The target was an HPt (histidine-containing phosphotransfer) domain-containing protein from Flavobacteriaceae. Its site was a largely helical surface with an acidic loop beside a hydrophobic patch.

Target sequence: MIYNLDKINELAEGDNDFIMAVVGVFLEEVPQDLAELEVALRQKNFESVYKLAHKIKPNVDLLGMEDTRKIALNIETLGKKGKSEEAEITRLVPLLKEDINQVVSELKNDFSF

Starting antibody Fv: VH: QVELVQSGAEVKKPGESLKISCKGSGYTFTSRAIGWVRQAPGKGLEWMGIIALPKDKPRYSPSFQGQVTISADKSISTAYLQWSSLKASDTAMYYCATRRRGSIGFAYWGQGTLVTVSS VL: DIALTQPASVSGSPGQSITISCTGTSSDIGALNFVSWYQQHPGKAPKLMIYDVSNRPSGVSNRFSGSKSGNTASLTISGLQAEDEADYYCSSVDVSTFRRVFGGGTKLTVL

Co-folded model of the target and the binder:
């Protein structure tokens, strides 16, 4: 299990519907954001790369995916620097994708979506 | 319909104690936290803290830690904000608020309790 | 504590669109998607206008819209009307403490 609910439970503050809302948004938005990030990298659009990594980062953080959060942060930081960092970004994006694909599979299995 | 009704306005002197209340109705009181927000005259909104229900666990902004006590009586669906010794700088409007289900935004607010502290 | 930066005031004429900015940090607006906007008329409690960056509660006019880019959130009011004259506050959550923070507020004047 690549995720945990510790942060989400703190934010819920006794609201039982909150977890389902966060998971729902993740499943609807993060796979699309990742796909757009991959397109942006192929087009060498590093502004879009770092903006999409920035958008993905809080979603994986909420699910307790600390290593995945660090990968998203690294992609964001390198993307702000631009094409000089293209090789390292190209190395990191598949790692982010693997983690996102895994958590999407786990969430669909663990929740009624 | 969710409703938060606060106790009436207070006029106090420095050094006096005070406990103001916020009664929730129209929902399961323990299903959501009650937050407290201060607004000094002519100033903005300040988050003071929150009490998570059902665990009855308060959490405070650093600026208010040790300055106030947040509590609740679940049997009467009521949250409290309490001072042991008021200061003139405690003069403000105090709101209680609770969140919309599935989000952390404060969708429901009490009418406010004006607290005036002067000699 | 106030942790988010808003302009002190903005103004517009009836029918115009205006935008109010709310700048935070990588630990709040930049980290989480829990930005809220509140409207407050004089002597009244705040009213939730936008939650979760861009969602409107039932009963809030579609003239109000929200967005976020990086560490900055924005509230846009289109077709400005006299009743829109109020104070506007943004709010977010700090990811490391799970504490709510407010912006300093923006006074909107409709001329």
């Amino acid at each position: 299990m690549i995720y945990n609910l510790d942060k989400i439970n703190e934010l819920a503050e006794g609201d039982n519907d909150f977890i389902m809302a966060v998971v729902g948004v993740f499943l609807e938005e993060v796979p699309q954001d990742l796909a757009e990030l991959e397109v942006a990298l192929r087009q060498k659009n590093f502004e879009s790369v770092y903006k999409l990594a920035h958008k993905i980062k809080p979603n994986v953080d909420l699910l307790g995916m600390e290593d995945t959060r660090k990968i998203a942060l690294n992609i964001e930081t390198l993307g702000k620097k631009g094409k000089s960092e293209e090789a390292e970004i190209t190395r990191l994006v598949p790692l982010l994708k693997e983690d996102i694909n895994q958590v999407v599979s786990e969430l669909k299995n663990d929740f009624s979506f | 319909q969710v409703e938060l009704v606060q106790s009436g306005a207070e006029v106090k002197k420095p050094g006096e104690s005070l406990k103001i209340s916020c009664k929730g109705s129209g929902y399961t009181f323990t299903s959501r936290a009650i937050g407290w927000v201060r607004q000094a005259p002519g100033k903005g909104l300040e988050w003071m803290g929150i009490i998570a229900l059902p665990k009855d666990k308060p959490r405070y902004s650093p600026s208010f830690q040790g300055q106030v006590t947040i509590s609740a009586d679940k049997s009467i669906s009521t949250a409290y904000l309490q001072w042991s010794s008021l200061k003139a700088s405690d003069t403000a409007m105090y709101y209680c608020a609770t969140r919309r289900r599935g989000s952390i935004g404060f969708a429901y607010w009490g009418q406010g309790t004006l607290v005036t502290v002067s000699s | 504590d106030i942790a988010l930066t808003q302009p002190a005031s903005v103004s517009g004429s009836p029918g115009q669109s205006i935008t109010i900015s709310c700048t935070g940090t990588s630990s709040d607006i930049g980290a989480l998607n829990f930005v809220s906007w509140y409207q407050q008329h004089p002597g009244k409690a705040p009213k939730l206008m936008i939650y979760d960056v861009s969602n409107r509660p039932s009963g809030v006019s579609n003239r109000f819209s929200g967005s976020k880019s990086g560490n900055t959130a924005s509230l846009t009011i289109s077709g400005l009307q006299a009743e829109d004259e109020a104070d506007y506050y943004c709010s977010s959550v700090d990811v490391s403490t799970f504490r709510r923070v407010f912006g300093g507020g923006t006074k909107l004047t409709v001329l």

The target's loop ran from Glu13 to Asp15, flanked by Glu10 and Asp17, while Leu11, Phe18, Pro58 and Leu62 offered nonpolar surface, with Lys7 and Asp61 also in the site. Numbering is sequential along each chain and follows no antibody scheme. All structures and binding effects described here were computed, and none was measured in an experiment.

## Round 1: light-chain R100L

Once light-chain R100L was introduced, the predicted interaction weakened sharply. In the parent, this CDR-L3 arginine formed a salt bridge with target Glu13. Leucine cannot pair with a carboxylate, which may explain why the variant could not be placed reliably on the target.

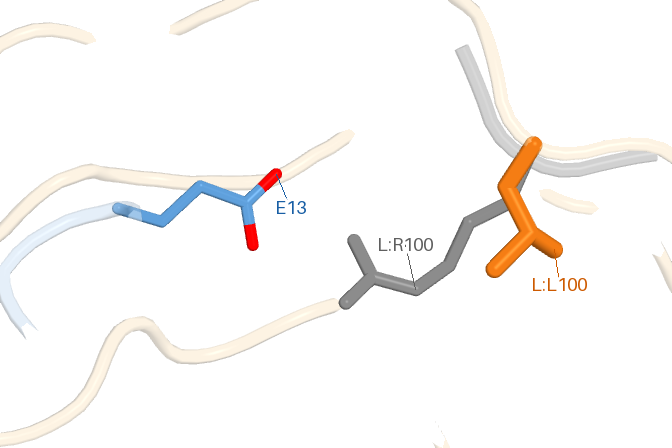
Light-chain R100L near target Glu13, overlaid on the parent's pose, with the old side chain gray, the new one orange and target residues blue. In every panel, a dashed line is a polar contact in that particular model; the description keeps to bonds found in a majority of the models.

## Round 2: heavy-chain R99F

Predicted affinity with heavy-chain R99F was severely compromised. The CDR-H3 arginine had hydrogen-bonded to the backbone of target Leu11 and Ala12, rested against Ala12, and formed salt bridges with Glu13 and Asp15. Phenylalanine offers none of that polar chemistry, and no dependable binding mode emerged.

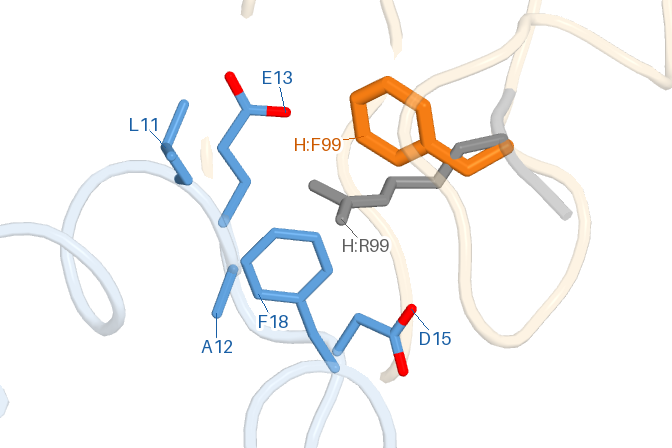
Heavy-chain R99F overlaid on the parent's pose, with target Leu11, Ala12, Glu13 and Asp15.

## Round 3: heavy-chain A33K

Heavy-chain A33K was modelled as a strongly affinity-reducing change. The CDR-H1 alanine had only grazed target Glu13. Although lysine complements that charge, the variant's placement became uncertain, perhaps because a long side chain had no room there.

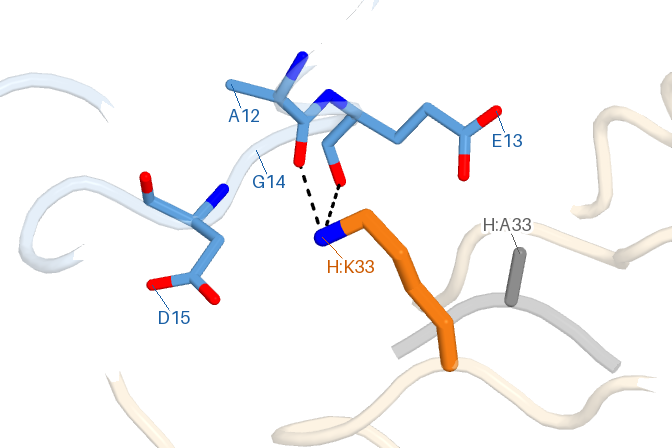
Heavy-chain A33K beside target Ala12, Glu13, Gly14 and Asp15.

## Round 4: heavy-chain K57H and light-chain R100Y

With heavy-chain K57H and light-chain R100Y, the predicted association seemed to deteriorate. The CDR-H2 lysine had made no lasting contact, and histidine merely brushed target Glu13. The light-chain tyrosine gave up the salt bridge to that glutamate, and the antibody sat differently. The lost charge pair was a plausible cause, though this round did not separate the mutations.

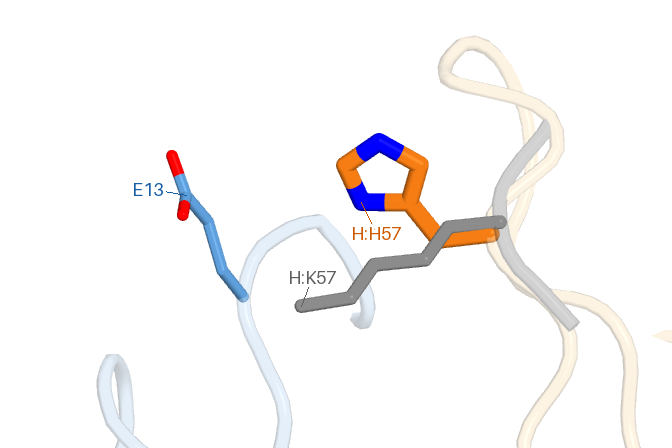
Heavy-chain K57H near target Glu13, with the parent overlaid on the new pose.

## Round 5: light-chain L32V and F34V

Once light-chain L32V and F34V were introduced, the computed interaction weakened greatly. In CDR-L1, the leucine had lain against target Leu62, and the phenylalanine against Phe18 and Leu62. The variant had no convincing placement, suggesting that the shorter valines together covered too little of this hydrophobic patch.

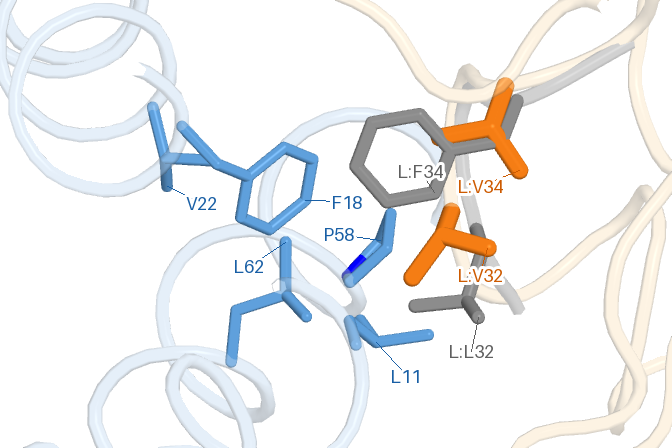
Light-chain L32V and F34V overlaid on the parent's pose, with target Phe18, Val22 and Leu62.

## Round 6: light-chain V95I and F98L

Predicted affinity with light-chain V95I and F98L was greatly improved. In CDR-L3, valine had scarcely reached target Asp61, whereas isoleucine packed against Asp61 and Leu62. The new leucine kept the phenylalanine's contacts with target Lys7, Glu10 and Leu11, and heavy-chain Arg59 gained packing against Glu10. The loop probably fitted more snugly, although credit could not be divided from this round alone. Both mutations were carried forward in the new parent.

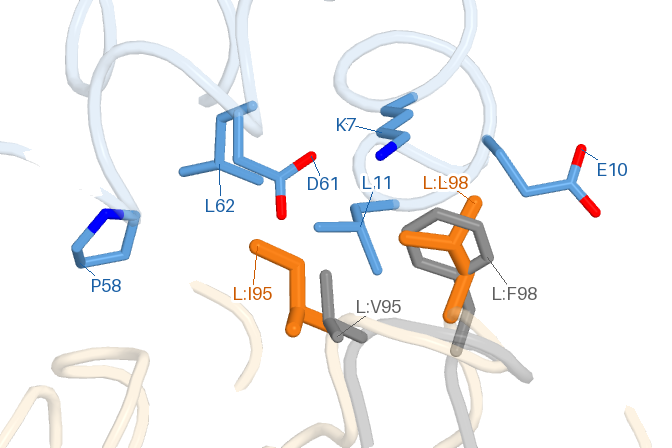
Light-chain V95I and F98L with target Lys7, Glu10, Leu11, Pro58, Asp61 and Leu62.

## Round 7: light-chain S96D

Light-chain S96D was predicted to be an affinity-enhancing change. The CDR-L3 serine had no persistent partner, and aspartate put a negative charge near target Asp61. Like charges ordinarily repel, so the contacts did not explain the gain. This variant became the parent.

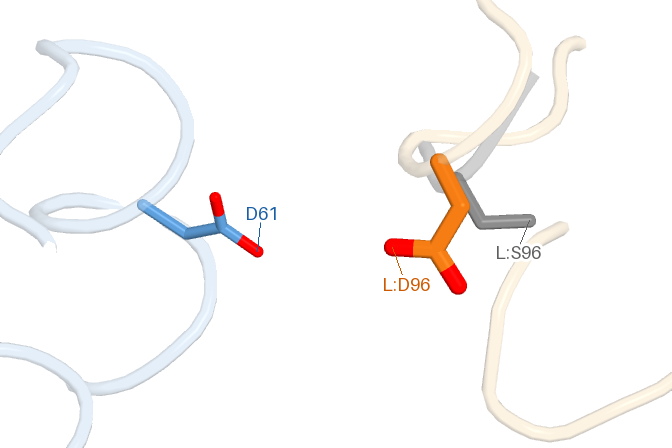
Light-chain S96D beside target Asp61.

## Round 8: heavy-chain L53T and light-chain I95V

With heavy-chain L53T and light-chain I95V, the modelled association seemed to deteriorate sharply. Threonine lost the CDR-H2 leucine's faint contact with target Glu13 and Gly14. The light-chain isoleucine had by now settled against target Pro58 and Asp61, whereas valine only skimmed Lys7 and Asp61. Lost packing probably contributed, and a new backbone hydrogen bond between heavy-chain Ala33 and target Glu13 did not compensate for the paired mutations.

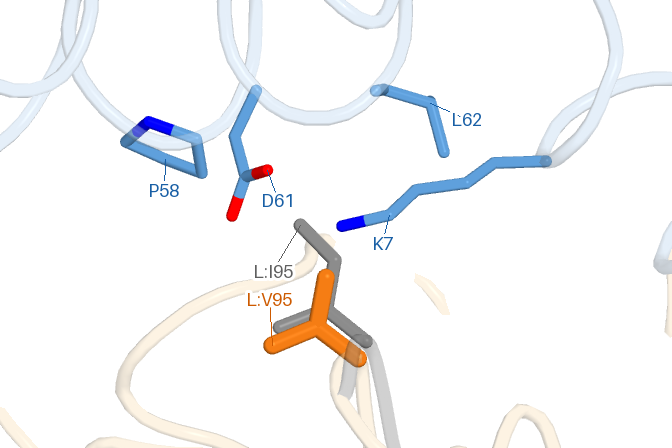
Light-chain I95V with target Lys7, Pro58, Asp61 and Leu62.

## Round 9: light-chain R100Y

Once light-chain R100Y was introduced alone, the predicted interaction weakened greatly. The salt bridge to target Glu13 disappeared, tyrosine found no stable partner, and the binding pose changed. Together with round 1, this suggested that neither aliphatic nor aromatic bulk could replace the charge.

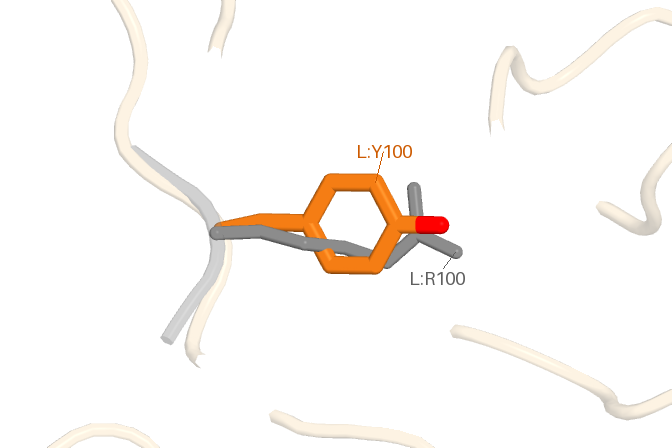
Light-chain R100Y, with the parent overlaid on the new pose and no target residue near enough to draw.

## Round 10: heavy-chain R99K

Computed affinity with heavy-chain R99K was compromised. Lysine retained the salt bridge to target Asp15 but lost the Glu13 pairing, the Ala12 packing and the backbone hydrogen bonds to Leu11 and Ala12. Charge alone appeared insufficient: arginine's broad guanidinium group can engage acceptors that a compact amine cannot span.

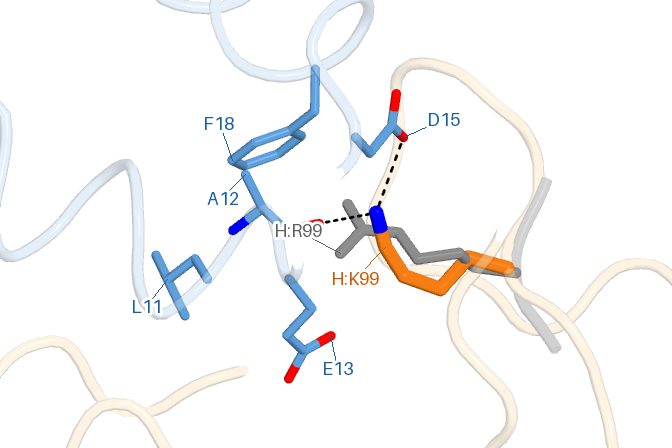
Heavy-chain R99K with target Leu11, Ala12, Glu13 and Asp15.

## Round 11: light-chain I95V and R100P

Light-chain I95V with R100P was a strongly affinity-reducing change in the model. Valine again traded packing against target Pro58 and Asp61 for marginal contact with Lys7 and Asp61, while proline removed the bridge to Glu13. Heavy-chain Arg99 also lost its packing against target Ala12 and its salt bridges to Glu13 and Asp15, so the disturbance apparently spread across both chains.

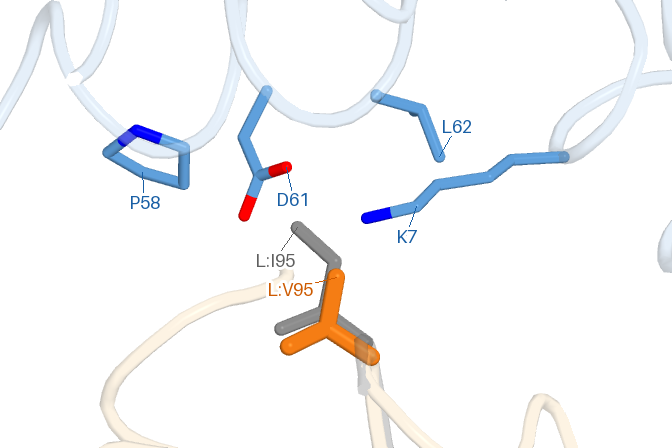
Light-chain I95V near target Lys7, Pro58, Asp61 and Leu62.

## Round 12: light-chain F34I

With light-chain F34I, the predicted association seemed to deteriorate severely. Phenylalanine had packed against target Phe18, which isoleucine hardly reached, and heavy-chain Arg101 lost its salt bridge to target Asp15. Since isoleucine is also hydrophobic, the ring's reach and flat shape probably mattered.

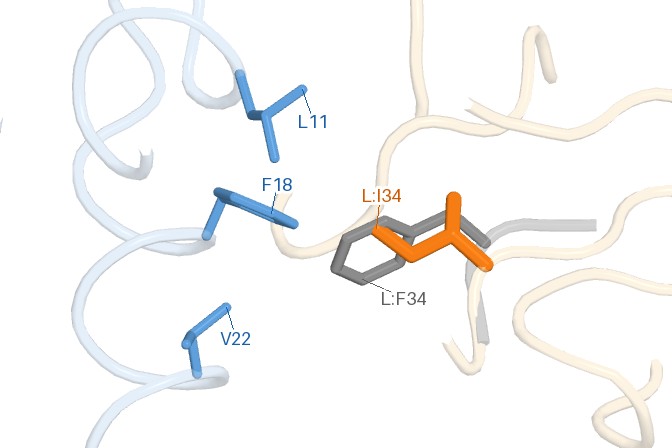
Light-chain F34I with target Leu11, Phe18 and Val22.

## Round 13: heavy-chain I104N

Once heavy-chain I104N was introduced, the modelled interaction weakened. The CDR-H3 isoleucine had nestled against target Leu11 and Phe18, where asparagine made only glancing contact. A polar amide was presumably a poor match for these nonpolar side chains.

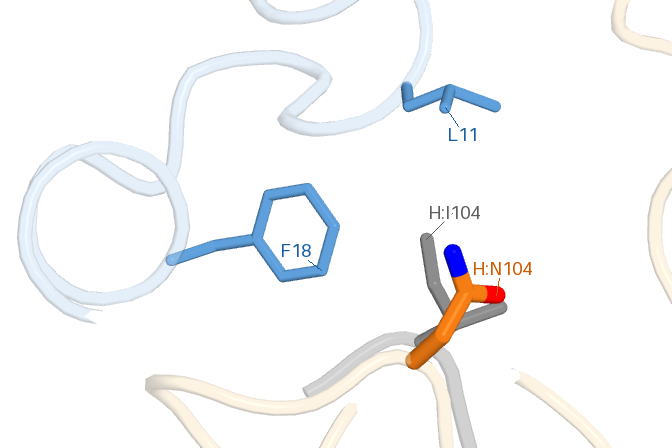
Heavy-chain I104N with target Leu11 and Phe18.

## Round 14: heavy-chain S103E and light-chain D96E

Predicted affinity with heavy-chain S103E and light-chain D96E was reduced. The CDR-H3 glutamate, like serine before it, lightly touched target Asp15 and Phe18. The light-chain glutamate made no consistent contact, where aspartate had been near target Asp61. Extra negative charge beside the acidic loop may have hurt, but neither mutation was tested alone.

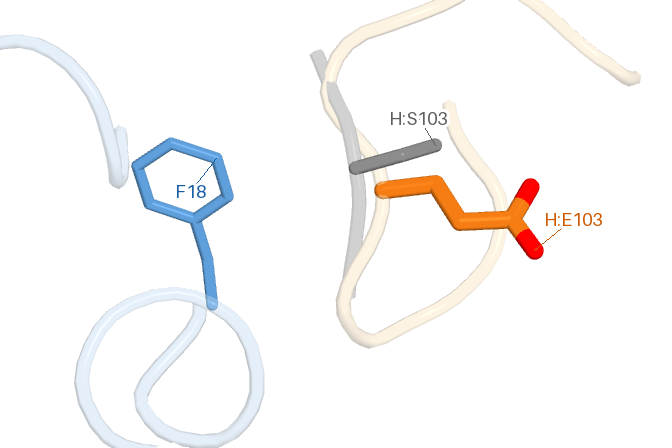
Heavy-chain S103E beside target Phe18.

## Round 15: heavy-chain R101I and light-chain L32V

Heavy-chain R101I with light-chain L32V was computed to be a strongly affinity-reducing change. In CDR-H3, salt bridges to target Asp15 and Asp17 gave way to simple packing against Asp17. In CDR-L1, valine kept little of leucine's contact with target Leu62. Either loss could have contributed, and new packing between light-chain Phe34 and target Val22 did not offset them.

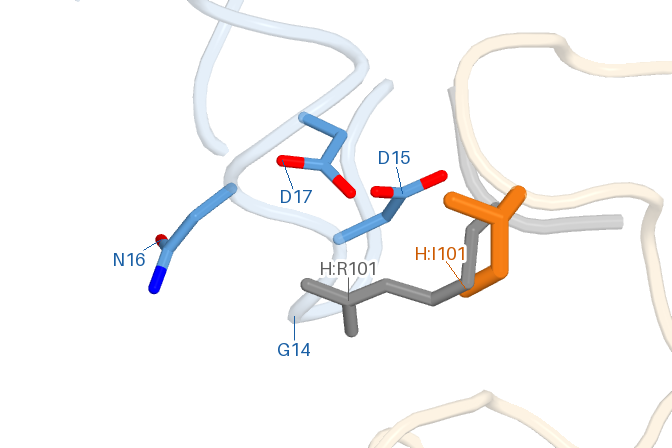
Heavy-chain R101I with target Gly14, Asp15, Asn16 and Asp17.

## Round 16: light-chain I95T

With light-chain I95T, the predicted association seemed to deteriorate sharply. Threonine lost the packing against target Pro58 and Asp61 and only grazed Lys7, although light-chain Leu32 picked up contact with target Pro58. This single mutation supported what the valine variants had suggested: the position benefited from isoleucine's longer nonpolar side chain.

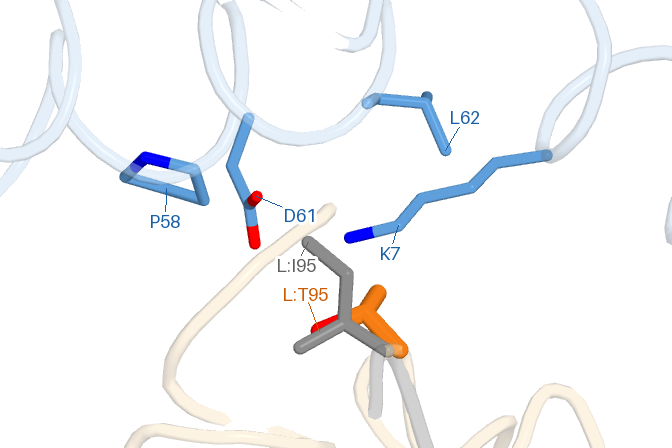
Light-chain I95T with target Lys7, Pro58, Asp61 and Leu62.

## The best design and what the predictions favored

The best design came from round 7 and carried light-chain V95I, S96D and F98L. Its predicted binding was far better than the starting antibody's, and its interface was modelled with confidence.

Final sequence: VH: QVELVQSGAEVKKPGESLKISCKGSGYTFTSRAIGWVRQAPGKGLEWMGIIALPKDKPRYSPSFQGQVTISADKSISTAYLQWSSLKASDTAMYYCATRRRGSIGFAYWGQGTLVTVSS VL: DIALTQPASVSGSPGQSITISCTGTSSDIGALNFVSWYQQHPGKAPKLMIYDVSNRPSGVSNRFSGSKSGNTASLTISGLQAEDEADYYCSSVDIDTLRRVFGGGTKLTVL

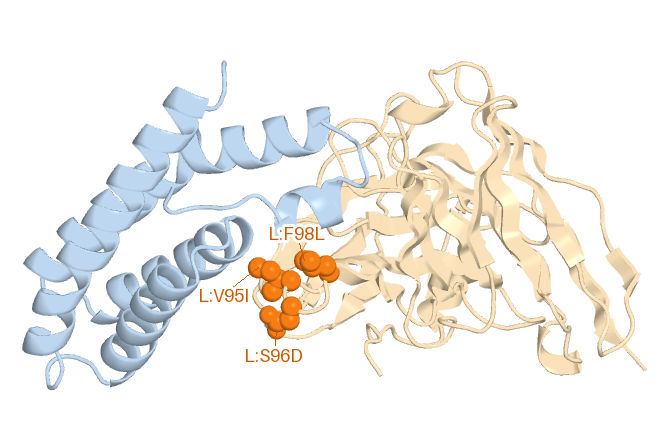
The whole final complex, with the target pale blue, the binder pale orange and side chains that differ from the start as orange spheres.

Around the target's acidic loop, the predictions favored arginines: heavy-chain Arg99 for Glu13, Asp15 and the neighboring backbone, and light-chain Arg100 for Glu13. Heavy-chain Arg101 and Arg59 also formed salt bridges, though the former was changed only in a pair and the latter never. Heavy-chain Ala33 lay against target Glu13, where a small side chain seemed preferable.

Over the nonpolar surface, they favored side chains large enough to make close contact: aromatic light-chain Phe34 against target Phe18, aliphatic heavy-chain Ile104 against target Leu11 and Phe18, and light-chain Ile95 against target Pro58 and Asp61. Light-chain Leu32 and Leu98 added packing but were never assessed singly, and the preference for light-chain Asp96 remained unexplained. The predictions argued against replacing the tested arginines, even with lysine at heavy-chain 99, against crowding heavy-chain 33, and against making light-chain 34, light-chain 95 or heavy-chain 104 smaller or more polar.